# Fitting a helical minibinder to a fatty acid binding protein

A pocket built for fatty acids poses a mixed chemical problem: greasy surfaces lie beside polar and charged groups, and a binder that displaces water must accommodate both. The target here was liver fatty acid binding protein 1-A, and the binder was a helical protein of 64 residues.

Target sequence: MAFTGKYQLESHENFEAFMKAVGVPDDEVEKGKDIKSISEIHQDGKDFKVTVTAGTKVILYSFTVGEECELETFTGDRAKTVVQMDGNKLTAFVKGIESVTELDGDTISNTLSFNGIVYKRISRRIS

Starting binder sequence: ESSKERVARIFKRLLKKVEARGEKMTADSMREFFKLLRKEGSEDDIFYVLVAMQELGAYAYYLQ

Predicted complex (target, then binder):
């Protein structure tokens, strides 16, 4: 459906400030700012499957809009959340972080908000 | 053992150590986490964390 597609990360805002606030060391922040991930989204009604690839790394997660799910984080923790959808907008709170994903034509944006710090990524549909 | 498994194992060990001191994870704890990844893991594990931290997940959940 509307979100289904393959998206290439083009740009981001406030990456350095966000990563530093989380505690990522400066030299690792430098490594991270140039990572160009590809996100492949499959939407079937309310069911979403997301595959993120960067280099050799693959991250998979899935959810059903409106239903409680568990998302595994890099810490090994399983965070419970409910993803809400309103038109072309997906919203979730995961362990106090607000995630807003918005589709506008061939552009998808994702905004992470934590403790007043906002990190935004913008990706473009490539298929 | 995958990067995902190794990263999680190292993080949980650090968390137990911090909690044993009666403390909470902080930005300094995250810096220690990255030092442990470099020492006991690899550049590849660090790359995985940097990718994962940008995705939907609770990676800042331990910060106060």
């Amino acid at each position: 459906m509307a979100f289904t597609g393959k998206y290439q990360l083009e740009s981001h805002e406030n990456f350095e400030a966000f990563m530093k606030a989380v505690g990522v060391p400066d030299d690792e922040v430098e490594k991270g700012k140039d990572i160009k991930s590809i996100s492949e989204i499959h939407q079937d009604g309310k069911d979403f499957k997301v595959t993120v690839t960067a280099g050799t790394k693959v991250i998979l997660y899935s959810f059903t809009v409106g239903e409680e799910c568990e998302l595994e984080t890099f810490t090994g923790d399983r965070a419970k959340t409910v993803v809400q959808m309103d038109g072309n907008k997906l919203t979730a709170f995961v362990k106090g972080i607000e995630s807003v994903t918005e589709l506008d034509g061939d552009t998808i944006s994702n905004t992470l908000s934590f403790n007043g710090i906002v990190y935004k990524r913008i990706s473009r549909r490539i298929s | 053992e995958s990067s995902k498994e190794r990263v999680a194992r190292i993080f949980k060990r650090l968390l137990k150590k911090v909690e044993a001191r009666g403390e909470k994870m902080t930005a300094d704890s995250m810096r220690e986490f990255f030092k442990l990844l470099r020492k006991e893991g690899s550049e590849d594990d660090i790359f995985y964390v940097l990718v994962a931290m940008q995705e939907l997940g609770a990676y800042a959940y331990y910060l106060q």

All structures and outcomes below come from computation rather than measurement. Substitutions always refer to the binder, and each was made on the working design, meaning the best one so far.

## 1. Asp44→Gln and Leu50→Lys

In binder helix 3, Asp44 formed a salt bridge with target Lys57, and Leu50 lay against target Glu28. With both replaced, predicted affinity fell sharply. Lys50 paired with Glu28, but Gln44 hardly reached Lys57. The new ion pair may not have repaid the loss of the old one and of leucine's nonpolar bulk.

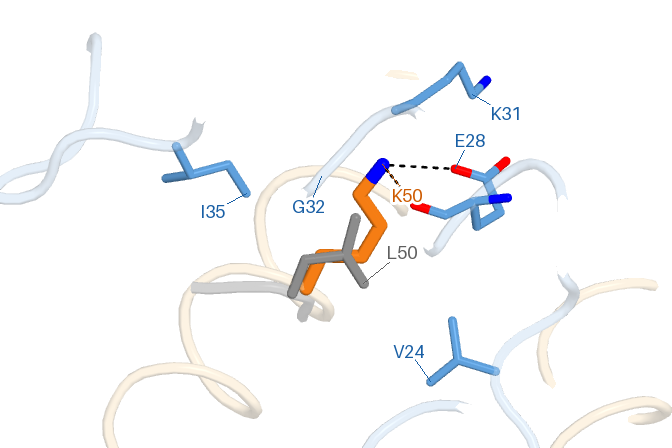
Leu50→Lys near target Glu28 and Lys31, with the old side chain gray, the new one orange and target residues blue. The close-ups each come from a single predicted structure, whose polar contacts are dashed; the text counts only contacts that most of the models share.

## 2. Phe34→Leu and Tyr48→Trp

Phe34 covered target Val24, Pro25 and Glu28, while Tyr48 met target Lys57, Ile59 and Phe74. The modeled complex suggested that this pair loosened binding. Leu34 kept only Pro25 and Trp48 lost Phe74, so reduced coverage at either site could have been responsible.

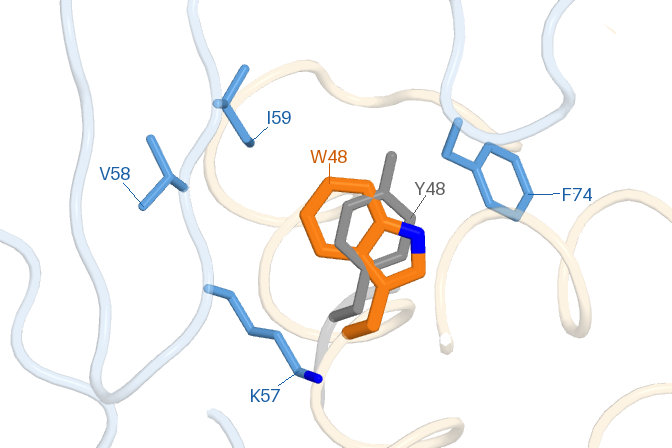
Tyr48→Trp beside target Lys57, Ile59 and Phe74.

## 3. Ala52→Trp and Tyr59→Leu

Ala52 touched only target Phe74, while Tyr59, in helix 4, touched target Phe18, Val22 and Phe74. Relative to the starting binder, these substitutions greatly strengthened the predicted association, and both entered the working design. Trp52 spanned target Ile59, Thr73 and Phe74, while Leu59 gave up Phe18. The indole plausibly filled space that alanine left empty, although the two contributions were not separated.

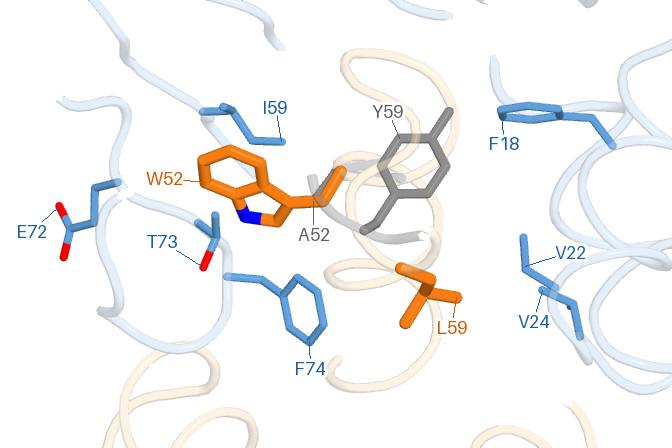
Ala52→Trp and Tyr59→Leu among target Phe18, Val22, Ile59 and Phe74.

## 4. Gln54→Gly

In helix 3, Gln54 touched target Phe15 and hydrogen-bonded to target Ser37 and the Ile35 backbone. Predicted binding after the substitution was weaker. Glycine kept the backbone hydrogen bonds to target Tyr119 and Arg121, so the cost probably came from the missing side chain or a more flexible helix.

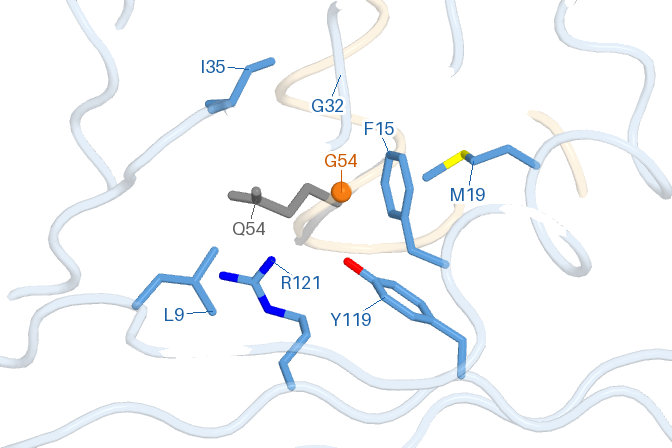
Gln54→Gly near target Phe15, Ile35, Tyr119 and Arg121.

## 5. Met53→Ile

Met53 nestled among target Phe15, Phe18, Met19 and Val22. The isoleucine variant was expected to bind much more weakly. It retained all but Phe15, while binder Leu50 and Gln54 also lost contacts. Branching close to the backbone may have disturbed the seating of helix 3.

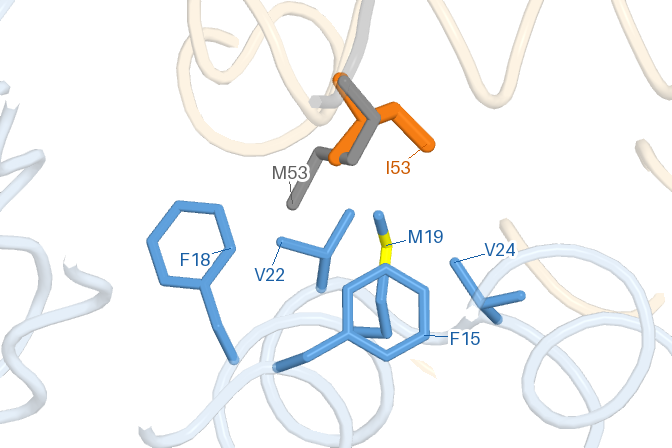
Met53→Ile against target Phe15, Phe18, Met19 and Val22.

## 6. Met53→Tyr and Glu55→Ile

Met53 occupied that same nonpolar patch, while Glu55 formed a salt bridge with target Arg121 and a hydrogen bond with target Tyr61. With both changed, computed affinity decreased. Tyr53 reached target Phe114 but lost Phe15, and Ile55 touched only target Val52. Depriving the arginine of its counter-charge was a likely cost, though the bulky tyrosine may have contributed.

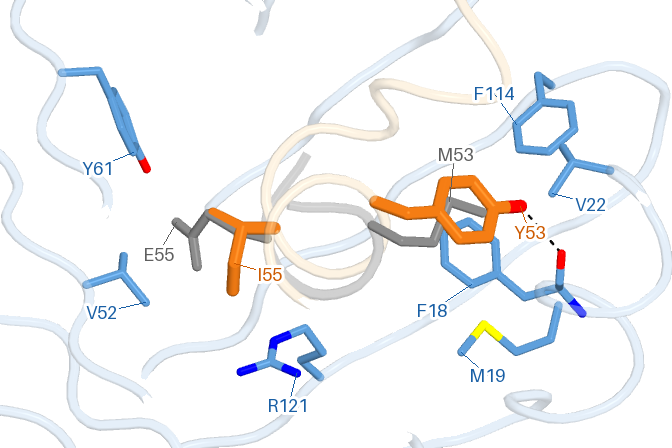
Met53→Tyr and Glu55→Ile with target Phe18, Val52, Tyr61 and Arg121.

## 7. Trp52→Lys

Trp52 lay across target Ile59, Thr73 and Phe74. The model suggested that lysine loosened binding. Its chain still reached Ile59 and Phe74 but missed Thr73, implying that a broad ring suited this largely nonpolar surface better than a slender, charged chain.

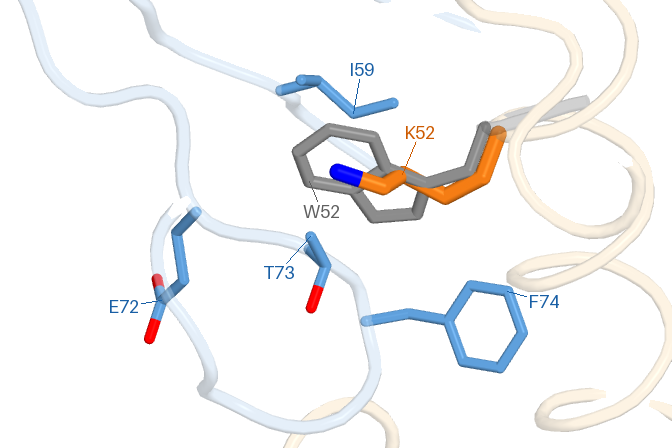
Trp52→Lys beside target Ile59, Thr73 and Phe74.

## 8. Lys4→Gln

Lys4, early in helix 1, formed a salt bridge with target Glu72. Relative to the working design, glutamine left the predicted association about the same and was not kept. Gln4 only grazed target Thr73 and Phe74. The lost bridge was apparently worth little, as is common where water competes for charges.

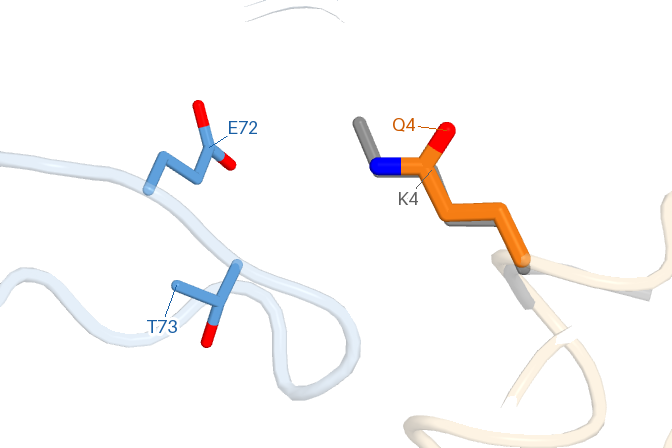
Lys4→Gln near target Glu72 and Thr73.

## 9. Phe34→Leu and Glu55→Trp

Phe34 rested on target Val24, Pro25 and Glu28, and Glu55 bonded to target Tyr61 and Arg121. Modeled binding after these substitutions was far weaker. Leu34 lost Glu28, while Trp55 pressed against target Ser39, Val52 and Arg121 without polar bonds. Bulk seemed a poor replacement for charge, though the leucine may have shared the blame.

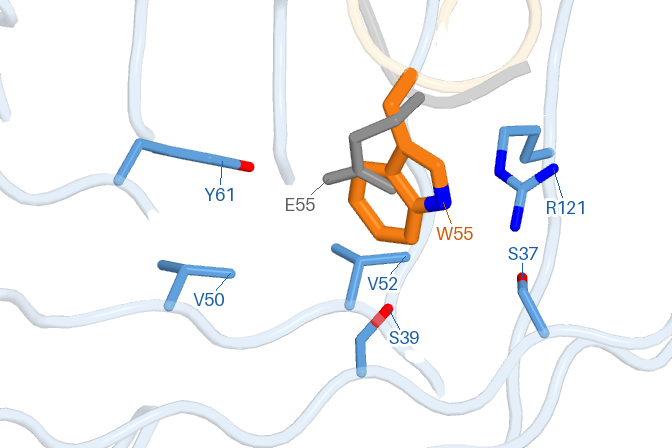
Glu55→Trp among target Ser39, Val52, Tyr61 and Arg121.

## 10. Ala27→Arg and Ala60→Gly

Ala27, in helix 2, skimmed target Ala21 through Gly23, while Ala60, in helix 4, sat against target Ile97 and Phe114. This variant was expected to bind far less tightly. Both new residues hydrogen-bonded to the target backbone, but Gly60 lost both nonpolar partners. Removing the methyl group may have cost packing and helix stability, although an arginine penalty could not be excluded.

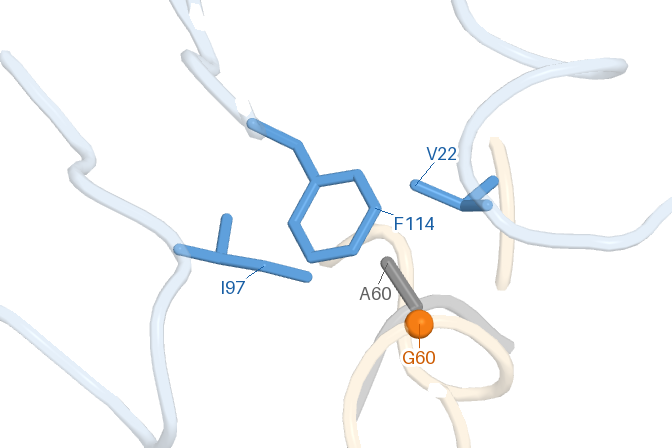
Ala60→Gly near target Val22, Ile97 and Phe114.

## 11. Leu56→Ser

Leu56, in helix 3, leaned on target Tyr61. With serine there, predicted affinity stayed roughly level, and the working design kept leucine. Ser56 merely brushed target Ile97 and Leu112, suggesting that this position carried little of the interface.

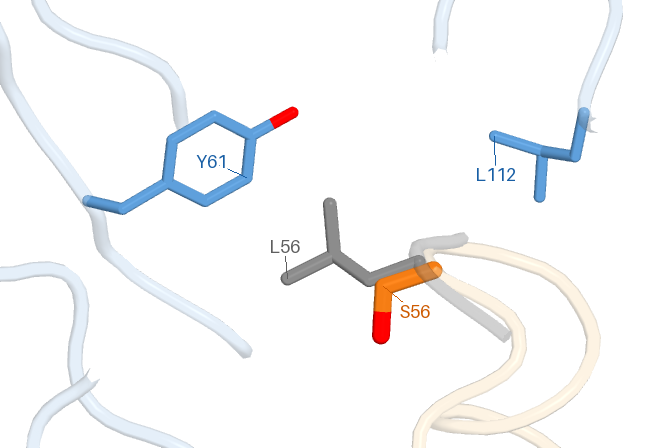
Leu56→Ser near target Tyr61 and Leu112.

## 12. Trp52→Phe and Leu59→Phe

Trp52 covered target Ile59, Thr73 and Phe74, and Leu59 touched target Val22 and Phe74. The modeled complex indicated much looser binding. Both phenylalanines kept those partners, so their own contacts did not explain the drop. Binder Met53 and Gln54 lost interactions, perhaps because the changed shapes shifted helix 3.

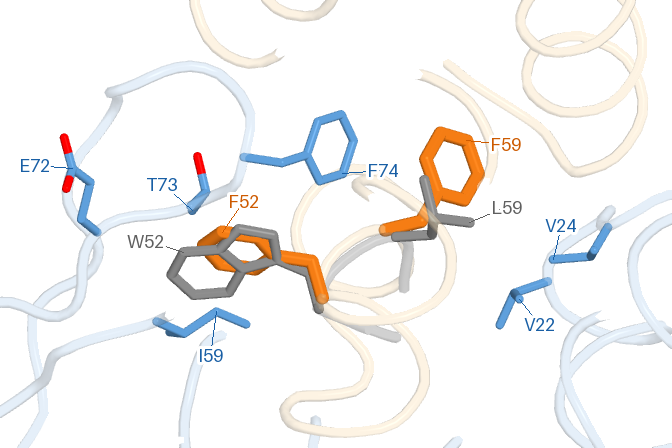
Trp52→Phe and Leu59→Phe with target Val22, Ile59, Thr73 and Phe74.

## 13. Phe11→Asp

Phe11, in helix 1, rested on the target loop at Phe74 and Thr75. Relative to the working design, aspartate greatly weakened the computed association. It lost Phe74 and sat close to target Asp77, making charge repulsion and the cost of dehydrating a carboxylate likely causes.

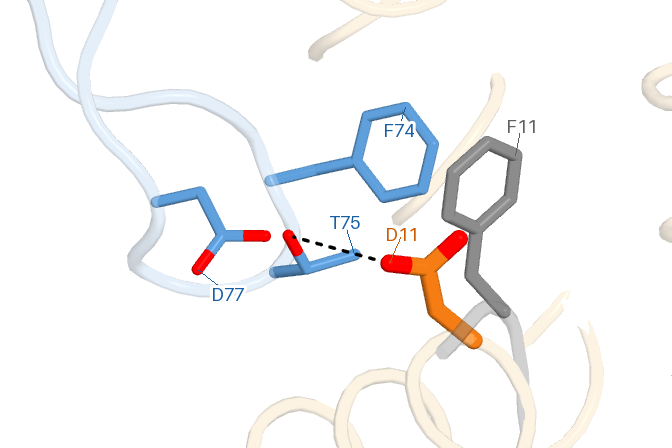
Phe11→Asp beside target Phe74, Thr75 and Asp77.

## 14. Trp52→Tyr and Glu55→Leu

Trp52 spanned target Ile59, Thr73 and Phe74, while Glu55 engaged target Tyr61 and Arg121. Predicted binding afterward was much weaker. Tyr52 kept its neighbors and added a hydrogen bond to the target Glu72 backbone, but Leu55 made only nonpolar contacts. The missing salt bridge was again a suspect, though not tested alone.

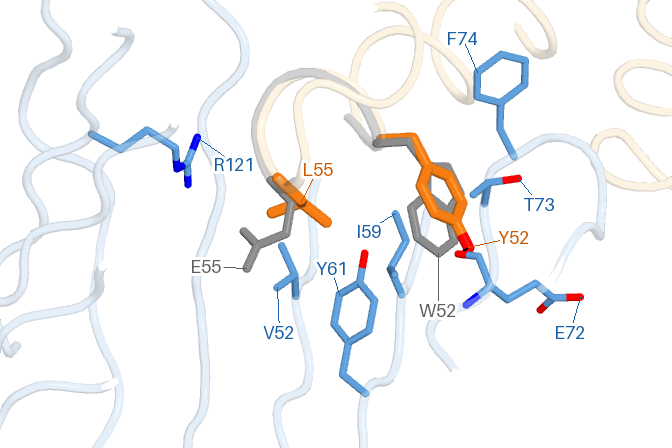
Trp52→Tyr and Glu55→Leu among target Ile59, Tyr61, Phe74 and Arg121.

## 15. Arg31→Met and Phe47→Tyr

Arg31 touched target Gly23, and Phe47 lay against target Ile35, Ala54 and Lys57. The variant was expected to bind about as tightly as the working design and was not adopted. Both positions kept their partners, and Met31 added a backbone hydrogen bond to Gly23. Tyrosine's ring presumably did the same job as phenylalanine's.

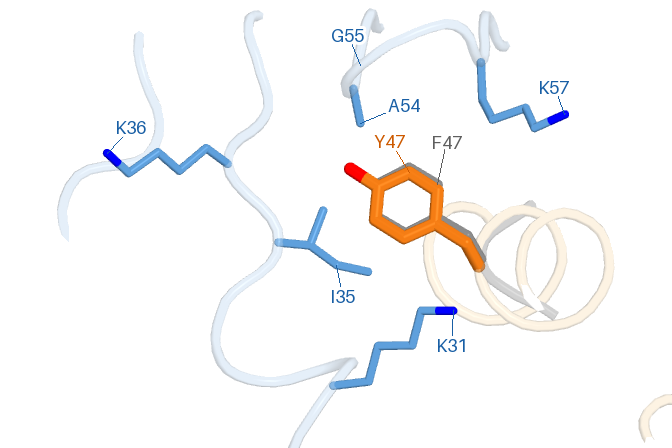
Phe47→Tyr against target Ile35, Ala54 and Lys57.

## 16. Leu50→Val

Leu50 lay along a target helix at Glu28, Lys31 and Gly32. With valine in its place, predicted affinity decreased. Val50 made only glancing contacts, so it was probably too short to bridge the gap between the helices.

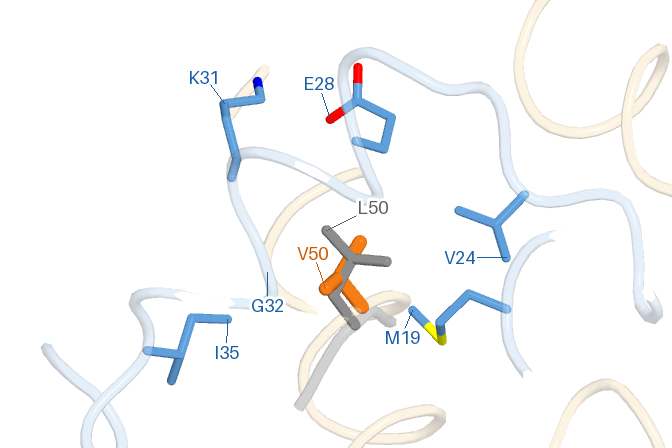
Leu50→Val near target Glu28, Lys31, Gly32 and Ile35.

## 17. Phe11→Met

Phe11 contacted target Phe74 and Thr75. The model suggested essentially unchanged binding, and phenylalanine stayed. Met11 kept only Thr75, while binder Tyr48 picked up Phe74. Because aspartate had lost the same contact, its penalty more likely reflected charge than the absence of a ring.

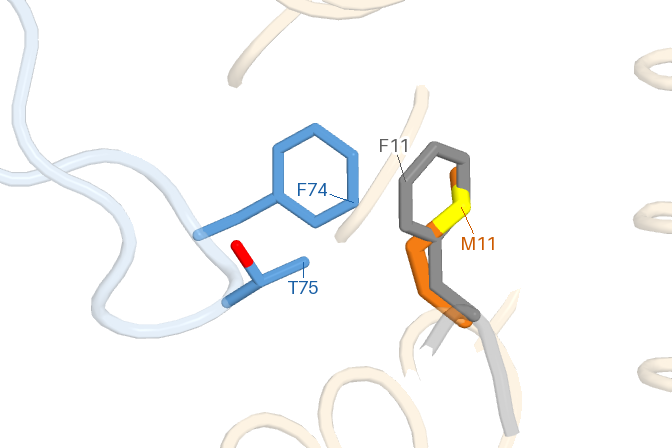
Phe11→Met beside target Phe74 and Thr75.

## 18. Met30→Val

Met30, in helix 2, touched target Val22 and Gly23. Relative to the working design, valine strengthened the predicted association and was carried forward. Val30 added target Val24, while binder Tyr48 gained target Phe74 and binder Gln54 bonded to the target Gly32 backbone. The compact side chain may have let this loop sit closer, although some contacts elsewhere were lost.

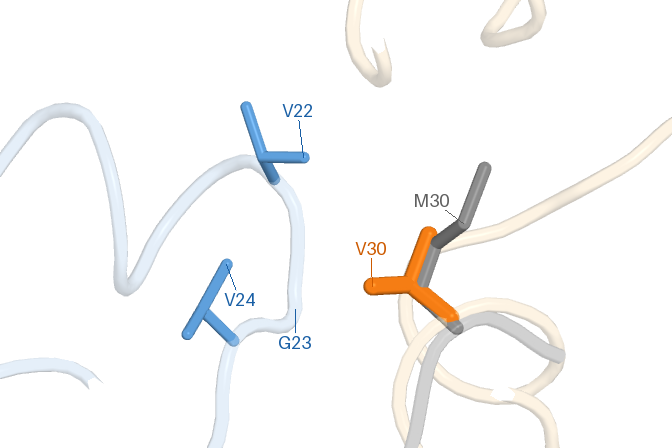
Met30→Val against target Val22, Gly23 and Val24.

## What this target wants from a binder

Design 18 was the best overall, combining Met30→Val, Ala52→Trp and Tyr59→Leu. Its predicted binding was far better than that of the starting binder, and its interface was modeled with confidence.

Final binder sequence: ESSKERVARIFKRLLKKVEARGEKMTADSVREFFKLLRKEGSEDDIFYVLVWMQELGALAYYLQ

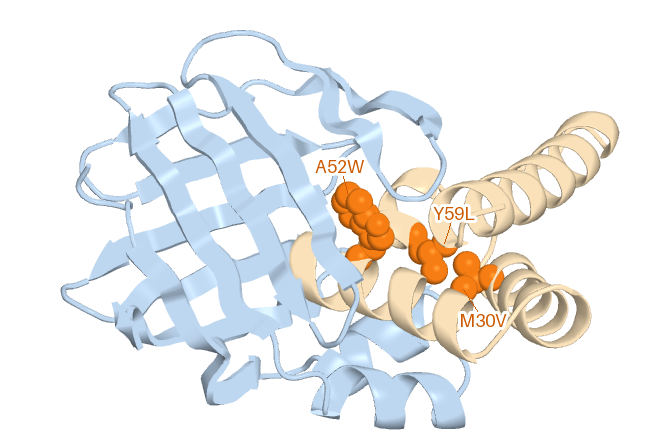
The final complex, with the target pale blue, the binder pale orange and side chains that differ from the start as orange spheres.

The predictions favored a helix 3 that combined nonpolar packing with specific polar bonds. For packing, they preferred a broad tryptophan at binder position 52 against target Ile59 and Phe74, a flexible methionine at 53 and leucine's reach at 50. For polar bonds, they preferred glutamine at 54 and glutamate at 55, opposite target Arg121, although Glu55 was only ever changed alongside another residue.

Around that helix, they favored compact valine at binder position 30 and an uncharged, nonpolar side chain at 11. Support for binder Phe34, Leu59 and Ala60 came only from paired substitutions, while positions 4, 31, 47 and 56 tolerated the changes tried.

The models argued against placing an acid near target Asp77, leaving target Arg121 without a counter-charge, or trimming well-packed side chains to glycine. An extra hydrogen bond or salt bridge did not rescue designs that gave up existing packing and charge pairing.